The target was a KTSC domain-containing protein: MSIPEMVPVASSNVAEIGHDANTEVLFIRFNDGSLYTYKGVPVFEYEGLLSADSVGSYLHRNIKGNYPYERIG

The starting antibody Fv, numbered sequentially along each chain, was: VH: EVQLVESGGGLVQPGGSLRLSCAASGFKNSKIQMHWVRQAPGKGLEWVAYIFEIGGLIYYADSVKGRFTISADTSKNTAYLQMNSLRAEDTAVYYCARFDFWYDDSSGTLHISDYWGQGTLVTVSS VL: DIQMTQSPSSLSASVGDRVTITCRASQSIRNYLAWYQQKPGKAPKLLIYSASSLQSGVPSRFSGSRSGTDFTLTISSLQPEDFATYYCQQYSSRPWTFGQGTKVEIK

The predicted pose of the binder on its target:
Amino acid sequence: MSIPEMVPVASSNVAEIGHDANTEVLFIRFNDGSLYTYKGVPVFEYEGLLSADSVGSYLHRNIKGNYPYERIG
Amino acid sequence: EVQLVESGGGLVQPGGSLRLSCAASGFKNSKIQMHWVRQAPGKGLEWVAYIFEIGGLIYYADSVKGRFTISADTSKNTAYLQMNSLRAEDTAVYYCARFDFWYDDSSGTLHISDYWGQGTLVTVSS
Amino acid sequence: DIQMTQSPSSLSASVGDRVTITCRASQSIRNYLAWYQQKPGKAPKLLIYSASSLQSGVPSRFSGSRSGTDFTLTISSLQPEDFATYYCQQYSSRPWTFGQGTKVEIK
């Protein structure tokens, strides 16, 4: 699994976000350096995260409960 | 007020080129995210191309791959569709559109705000 | 590509009728399905997203439902302003794809 281009975000918890549209995997790097993947995430969710007033809130409300995830780093 | 305004349509011969522009105004963020959707006369809607500038995402429908190029100029809040090697079947009204996915606290669900331009007609004929 | 098969291609109805339009996805799209209304010479307008969620400002006579890969748009009591063409569209994966459209005409 290749890590896509990661985009920095302004958030108290999240450092950067990436998305691989071919595999539909969302990548979240947290400020502590940990890296998580969320599977089956359409591109529109990645766009929503990058445009959100609160990345943390969007992630918690729309992503965490709807997509299986795994820590990979 | 949020607006999308297309320009650049016109009459062109097969094999010719046109560049469409979609100027965005009134959006709170400056991140360019834009779709081109076309509609041939009397026909349905067909998604054509997509750019999400900040994510580095660009996609094309198979019917236009290799002939059309989507791009963006953040300083002008404008997306472009460069159309080369035009064919008669490319004749259509071309809409630019934006779809903002956001969380609505009042409903507790994800929402979509859709924005569309007025459309610009491209006619490809000899 | 995910194909969206929409039916019927057209229908005639009277004001007050219940109208049902269907759309079938060629594979699972979960609930990532939108319905649009388009009037002649105008851009499409989003009515329903997430299969059943009503867009703000859209009258409550519009509704959407899902059963597996089958989706339905219903207008409970057709009004004069509802004579238009309706499209389904999946946004689960690229490329985004539309159904062929259903023209709702006055009887």

Every structure and outcome below reflects a computed view of the interface rather than a laboratory measurement.

The first mutant carried light-chain Ser92Arg in CDR-L3, and its predicted effect was to improve binding. Serine had only grazed the target's Glu24 and Pro42. The longer, positively charged arginine formed a salt bridge with Glu24 and rested against Pro42, which probably outweighed losing the packing of heavy-chain Ile54 on target Val7 and a hydrogen bond from light-chain Arg30 to the target's Gly40 backbone. This mutant became the working design.

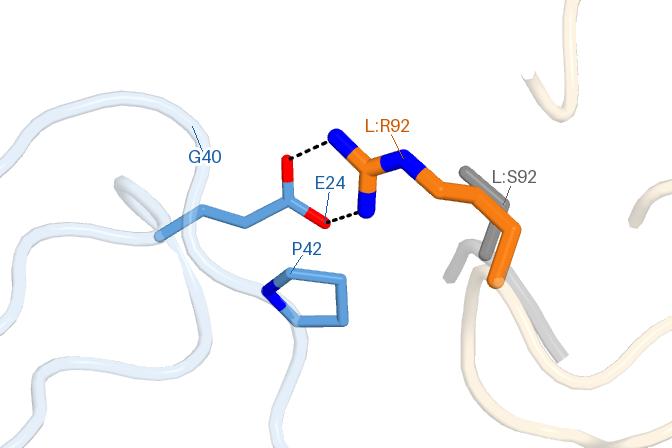
Light-chain Ser92Arg is shown near target Glu24, Gly40 and Pro42, with the old side chain gray, the new one orange and target residues blue. In every panel, a dashed line is a polar contact in that particular model; the description keeps to bonds found in a majority of the models.

With light-chain Arg30Tyr in CDR-L1, modelled binding suffered. Arginine had lightly touched the target's Gly40, Asn66 and Tyr67, whereas tyrosine found no lasting partner. A flexible side chain may reach this polar patch more easily than a rigid ring can. Arginine stayed.

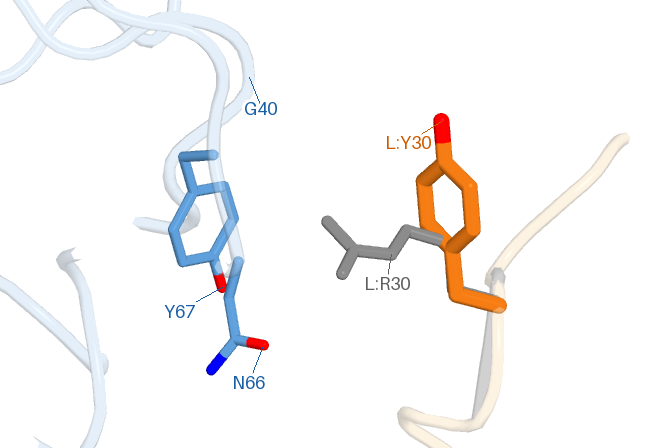
Light-chain Arg30Tyr is shown beside target Gly40, Asn66 and Tyr67.

When the working design took on heavy-chain Phe52Leu in CDR-H2, the result was a predicted loss of binding. The phenylalanine ring had lain against the target's Glu47 and Leu50, a surface that the smaller leucine may have covered less well. The mutant could not be placed reliably on the target and was dropped.

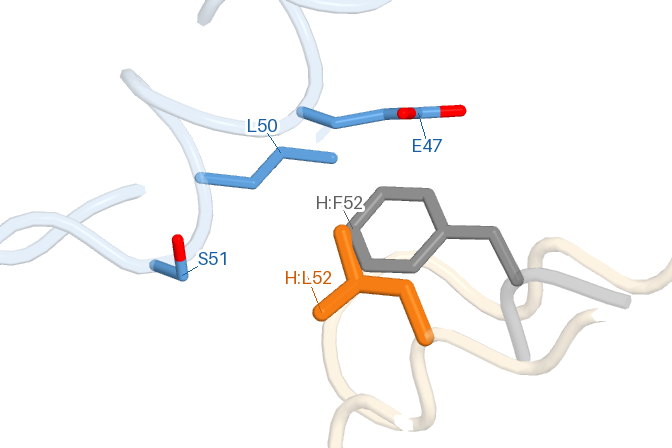
Heavy-chain Phe52Leu appears with target Glu47, Leu50 and Ser51.

According to the prediction, heavy-chain Leu110Ile in CDR-H3 lowered affinity. Leucine had packed against the target's Phe44, Tyr58 and Asn62. Isoleucine, which branches closer to the backbone, kept Tyr58 and Asn62 but lost Phe44, while heavy-chain Tyr103 gained contact with Asn62. That exchange did not clearly explain the decline. The replacement was rejected.

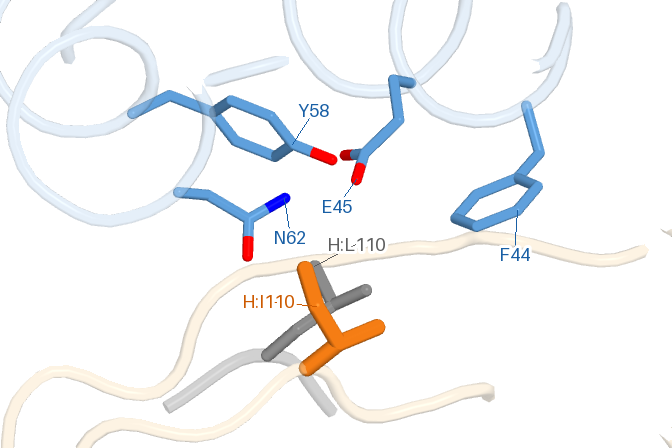
Heavy-chain Leu110Ile is drawn among target Phe44, Glu45, Tyr58 and Asn62.

Heavy-chain Leu110Val yielded a binder expected to grip the target more firmly than the working design. The shorter valine gave up leucine's close packing and merely brushed the target's Phe44, Glu45, Tyr58 and Asn62. Heavy-chain Tyr103 again settled against target Asn62, and it lost its hydrogen bond to target Arg61. These contacts did not account for the gain, but they argued against blaming isoleucine's result on Phe44 alone. Valine was carried forward.

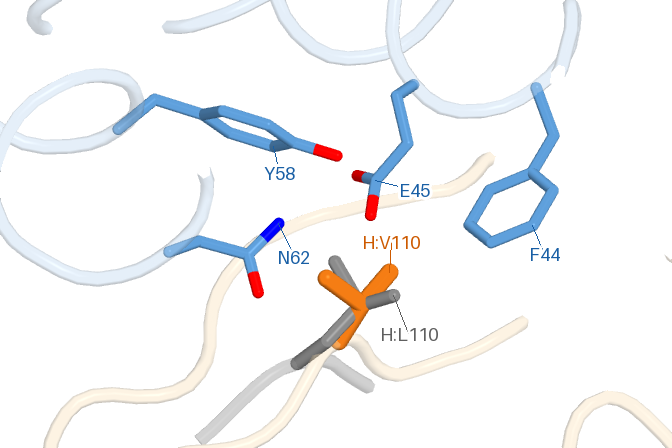
Heavy-chain Leu110Val is drawn among target Phe44, Glu45, Tyr58 and Asn62.

Between heavy-chain Phe101Leu and the working design, the predicted binding advantage lay heavily with the working design. This CDR-H3 phenylalanine had met the target's Phe44, and with leucine no dependable pose emerged. Since both residues are hydrophobic, the size or flat face of the ring was probably what mattered. Phenylalanine was retained.

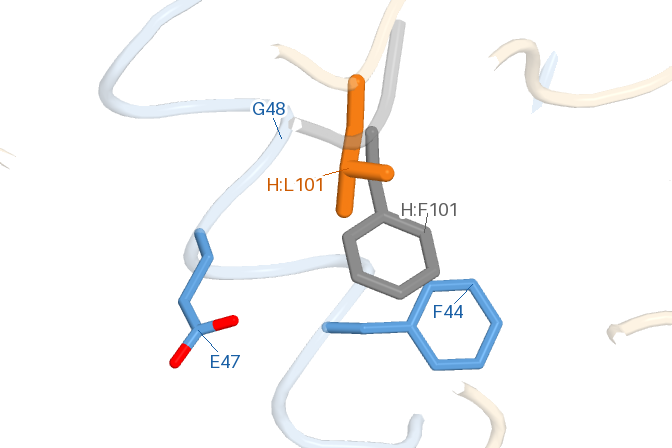
Heavy-chain Phe101Leu is shown with target Phe44, Glu47 and Gly48.

What heavy-chain Lys31Arg in CDR-H1 did to predicted binding was essentially nothing. Lysine had scarcely reached the target's Leu50, and arginine donated a hydrogen bond to that residue's backbone. Such a bond may add little when it only replaces bonds to water. The working design kept lysine.

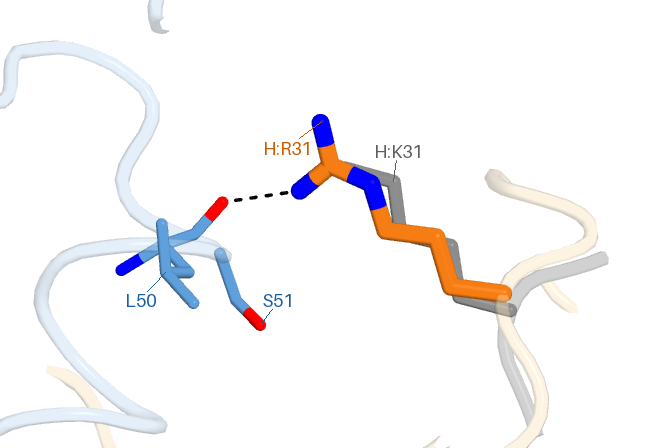
Heavy-chain Lys31Arg appears beside target Leu50 and Ser51.

As for heavy-chain Val110Ser, computed binding weakened. Serine traded valine's light contacts for a hydrogen bond to the target's Asn62, and heavy-chain Tyr103 came away from target Tyr58. Taken with leucine and isoleucine, this suggested that the position preferred a side chain both small and nonpolar. Valine remained.

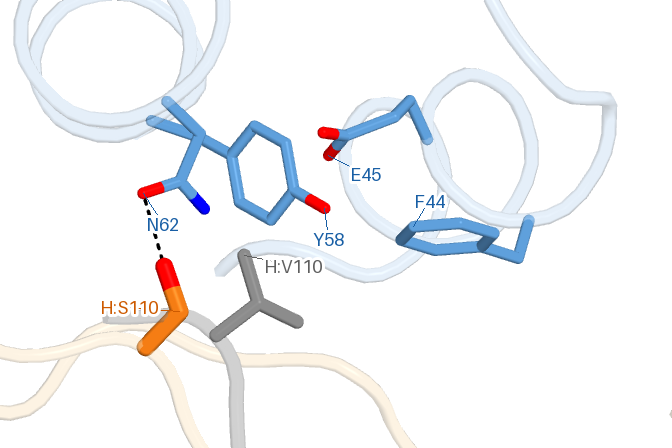
Heavy-chain Val110Ser is shown near target Phe44, Glu45, Tyr58 and Asn62.

Heavy-chain Phe52Leu was tried again, now alongside heavy-chain Val110, and the result was a large loss of predicted binding. Without the ring that had covered the target's Glu47 and Leu50, the binder's placement was once more uncertain. The change in CDR-H3 had evidently not made leucine acceptable, and the mutant was discarded.

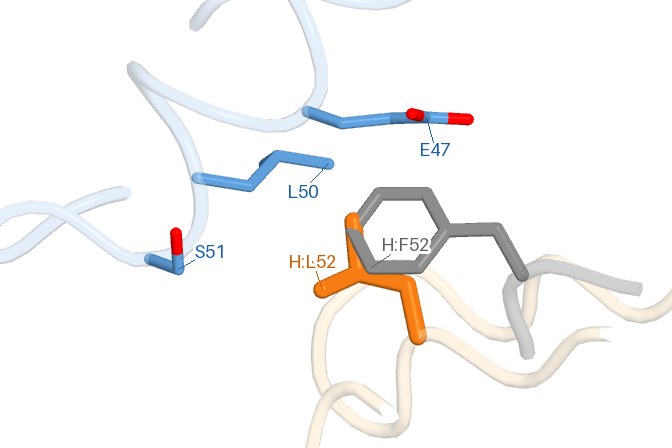
Heavy-chain Phe52Leu is drawn with target Glu47, Leu50 and Ser51.

By the model's account, heavy-chain Asp105Ser in CDR-H3 sharply lowered affinity. Aspartate had formed a salt bridge with the target's Arg61, which neutral serine cannot do, and the mutant had no trustworthy pose. The charge pair may have helped anchor this long loop. Aspartate was kept.

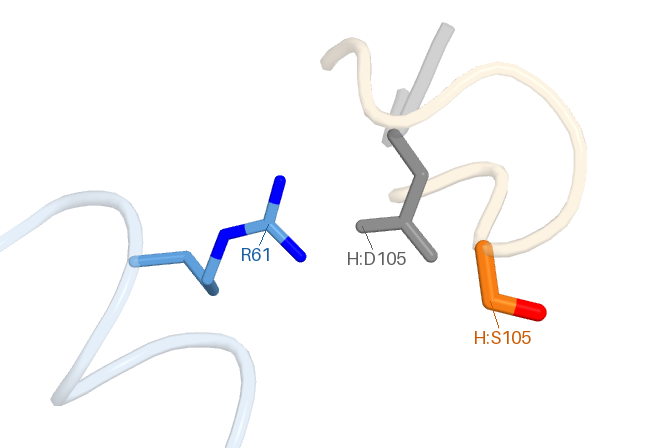
Heavy-chain Asp105Ser is shown near target Arg61, with the mutant laid onto the earlier design's pose.

Combining heavy-chain Phe52Val and Ile54Trp with light-chain Arg92Tyr yielded a binder predicted to hold the target far less firmly. The replacements removed the ring over target Glu47 and Leu50, added bulk where isoleucine had skimmed target Val7 and Leu50, and took away the arginine that engaged target Glu24, Gly40 and Pro42. No reliable complex emerged, and the blame could not be assigned to any one replacement. None was adopted.

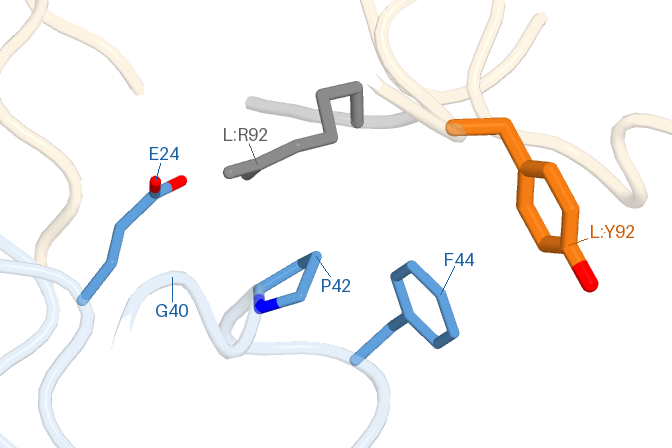
Light-chain Arg92Tyr appears with target Glu24, Gly40, Pro42 and Phe44.

Set against the working design, heavy-chain Phe52Asn came off worse in predicted binding. The binder adopted a different pose, in which asparagine hydrogen-bonded to the target's Glu24 and the backbone of its Asn22. These polar contacts apparently did not make up for the arrangement that had held phenylalanine against target Glu47 and Leu50. The mutant was set aside.

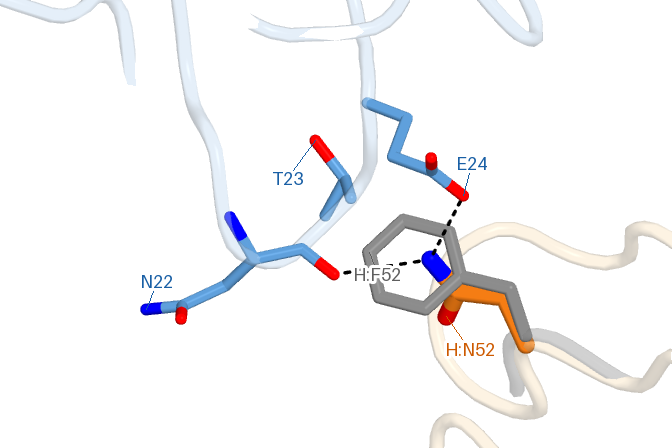
Heavy-chain Phe52Asn is shown near target Asn22, Thr23 and Glu24, with the old binder laid onto the new pose.

The effect of light-chain Tyr91Val in CDR-L3 was to reduce modelled binding greatly. Tyrosine had leaned on the target's Phe44, and the valine mutant could not be positioned with confidence. As with heavy-chain Phe101, a smaller aliphatic side chain seemed a poor substitute for a ring beside this aromatic target residue. Tyrosine stayed.

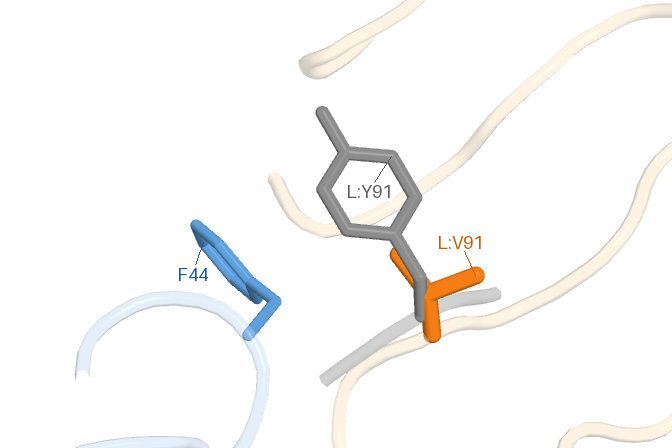
Light-chain Tyr91Val is shown beside target Phe44, with the mutant laid onto the earlier design's pose.

In the case of light-chain Arg94Leu, also in CDR-L3, predicted binding improved greatly. Arginine had paired with the target's Glu47 in the starting design, but by now it only packed against target Val43. Leucine preserved that contact without bringing a charge to a nonpolar surface. Heavy-chain Gln33 gained packing and a hydrogen bond with target Glu47, and heavy-chain Phe52 reached target Tyr46, although heavy-chain Tyr103 stopped packing against target Arg61 and Asn62. The benefit may thus have come partly from adjustments across the interface. Leucine joined the working design.

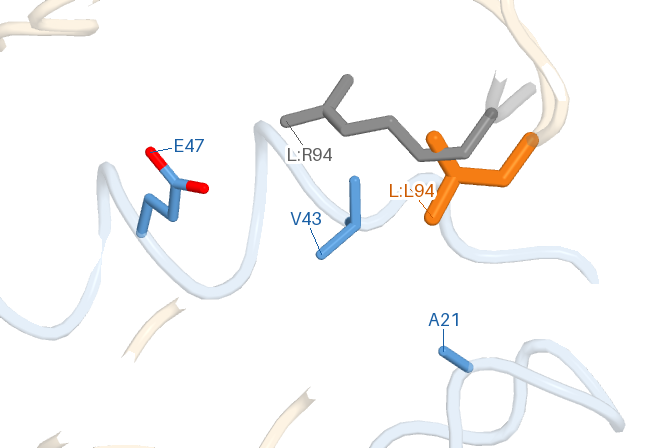
Light-chain Arg94Leu is drawn with target Ala21, Val43 and Glu47.

When the binder took on heavy-chain Tyr50Arg, Ser107Gly and Gly108Leu together, a large loss of computed binding followed. In CDR-H2, Tyr50 had packed against the target's Val43 and Glu47 and hydrogen-bonded to the latter, whereas arginine offered only a salt bridge to Glu47. In CDR-H3, position 107 remained marginal near target Arg61, while Leu108 lost the backbone hydrogen bond that glycine had made to target Asn62. The pose shifted, bringing heavy-chain Ile54 and Leu57 onto target Leu50 but separating heavy-chain Gln33 from target Glu47. Any of the replacements could have contributed, and all were dropped.

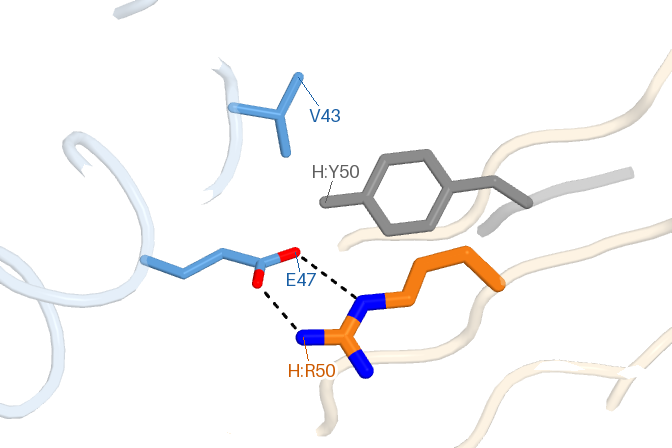
Heavy-chain Tyr50Arg appears beside target Val43 and Glu47.

Light-chain Arg30Asn, Arg92Glu and Leu94Phe were together predicted to lower affinity severely. Asparagine lost Arg30's hydrogen bond and packing with the target's Asn66, while phenylalanine still met target Val43. Glu92 placed a negative charge near target Glu24, where there had been a salt bridge, and neighboring light-chain Ser93 lost its hydrogen bond to that glutamate. Repulsion was a plausible cause, though this mutant did not isolate it. The working design was unchanged.

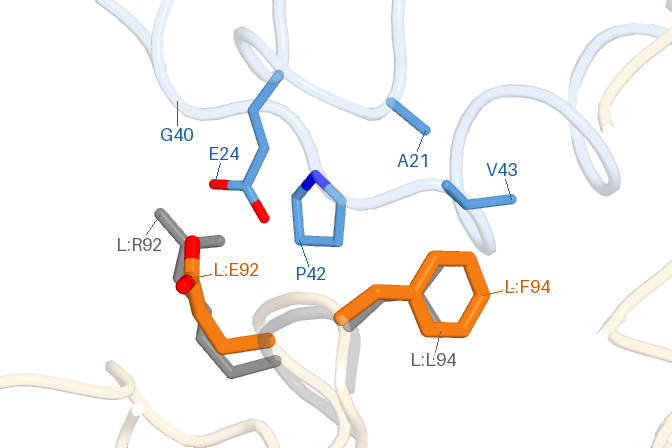
Light-chain Arg92Glu and Leu94Phe are shown with target Ala21, Glu24, Gly40, Pro42 and Val43.

Light-chain Arg92Pro gave a binder expected to grip far less firmly than the working design. Proline still touched the target's Pro42 but supplied neither the salt bridge to its Glu24 nor the hydrogen bond to its Gly40 backbone. Contacts also rearranged around heavy-chain Tyr59 and Tyr103. Packing alone seemed insufficient here, as the charge and reach of arginine were missing, though proline's constrained backbone may also have mattered. Arginine was retained.

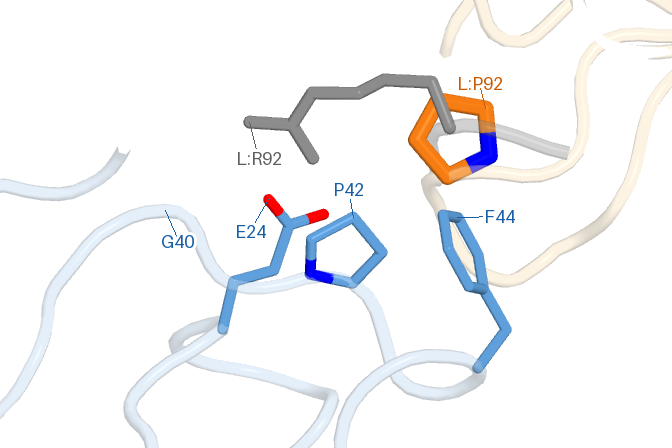
Light-chain Arg92Pro is drawn near target Glu24, Gly40, Pro42 and Phe44.

When heavy-chain Ser30Asn and Phe52Leu plus light-chain Tyr32Trp were compared with the working design, the predicted binding advantage went to the mutant. Heavy-chain position 30 in CDR-H1 made no steady contact before or after. Leu52 kept the target's Tyr46 and Glu47 but lost its Leu50, and nearby heavy-chain Leu57 gained packing against target His19 and Ala21. In CDR-L1, tryptophan presented a broader ring to target Pro42 and Phe44 while giving up tyrosine's hydrogen bonds to target Glu45 and Tyr67. Phe52Leu had twice been harmful alone, so its tolerance here probably depended on its companions or on the earlier light-chain Arg94Leu. No single replacement could be credited, and all three were kept.

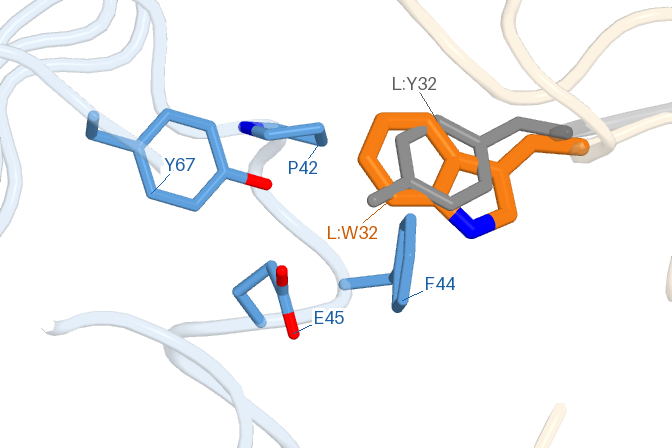
Light-chain Tyr32Trp appears with target Pro42, Phe44, Glu45 and Tyr67.

That mutant was the best design overall, with predicted binding far better than at the start. It carried heavy-chain Ser30Asn, Phe52Leu and Leu110Val, and light-chain Tyr32Trp, Ser92Arg and Arg94Leu.

Its sequence was: VH: EVQLVESGGGLVQPGGSLRLSCAASGFKNNKIQMHWVRQAPGKGLEWVAYILEIGGLIYYADSVKGRFTISADTSKNTAYLQMNSLRAEDTAVYYCARFDFWYDDSSGTVHISDYWGQGTLVTVSS VL: DIQMTQSPSSLSASVGDRVTITCRASQSIRNWLAWYQQKPGKAPKLLIYSASSLQSGVPSRFSGSRSGTDFTLTISSLQPEDFATYYCQQYRSLPWTFGQGTKVEIK

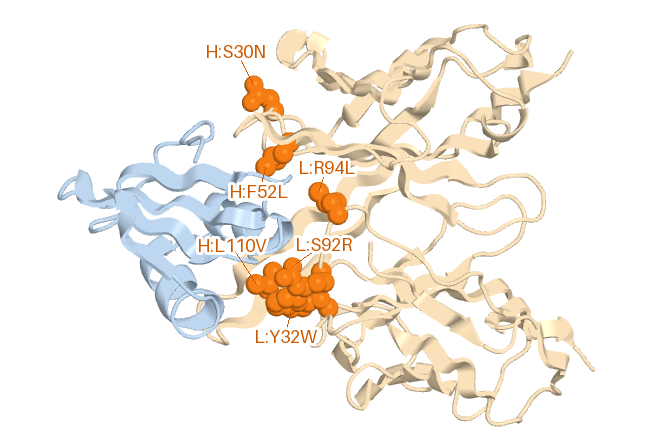
The whole final complex is shown with the target pale blue, the binder pale orange and the side chains that differ from the start as orange spheres.

Against this target, the predictions favored aromatic rings around its Phe44, supplied by heavy-chain Phe101 and light-chain Tyr91 and Trp32, and a nonpolar light-chain Leu94 against its Val43. Target Glu47 was well served by neutral hydrogen-bond donors, heavy-chain Gln33 and Tyr50. Charged side chains were favored at light-chain Arg92 facing target Glu24, light-chain Arg30 near target Asn66, and heavy-chain Asp105 near target Arg61, although that last contact ended as a backbone hydrogen bond. Heavy-chain position 110 did best with a small, nonpolar valine beside target Tyr58. Heavy-chain position 52 suited a hydrophobic residue against target Tyr46 and Glu47, with leucine succeeding only in the final combination. The predictions argued against shrinking the rings around target Phe44, removing those favored charges, or exchanging nonpolar contacts at heavy-chain positions 52 and 110 for hydrogen bonds.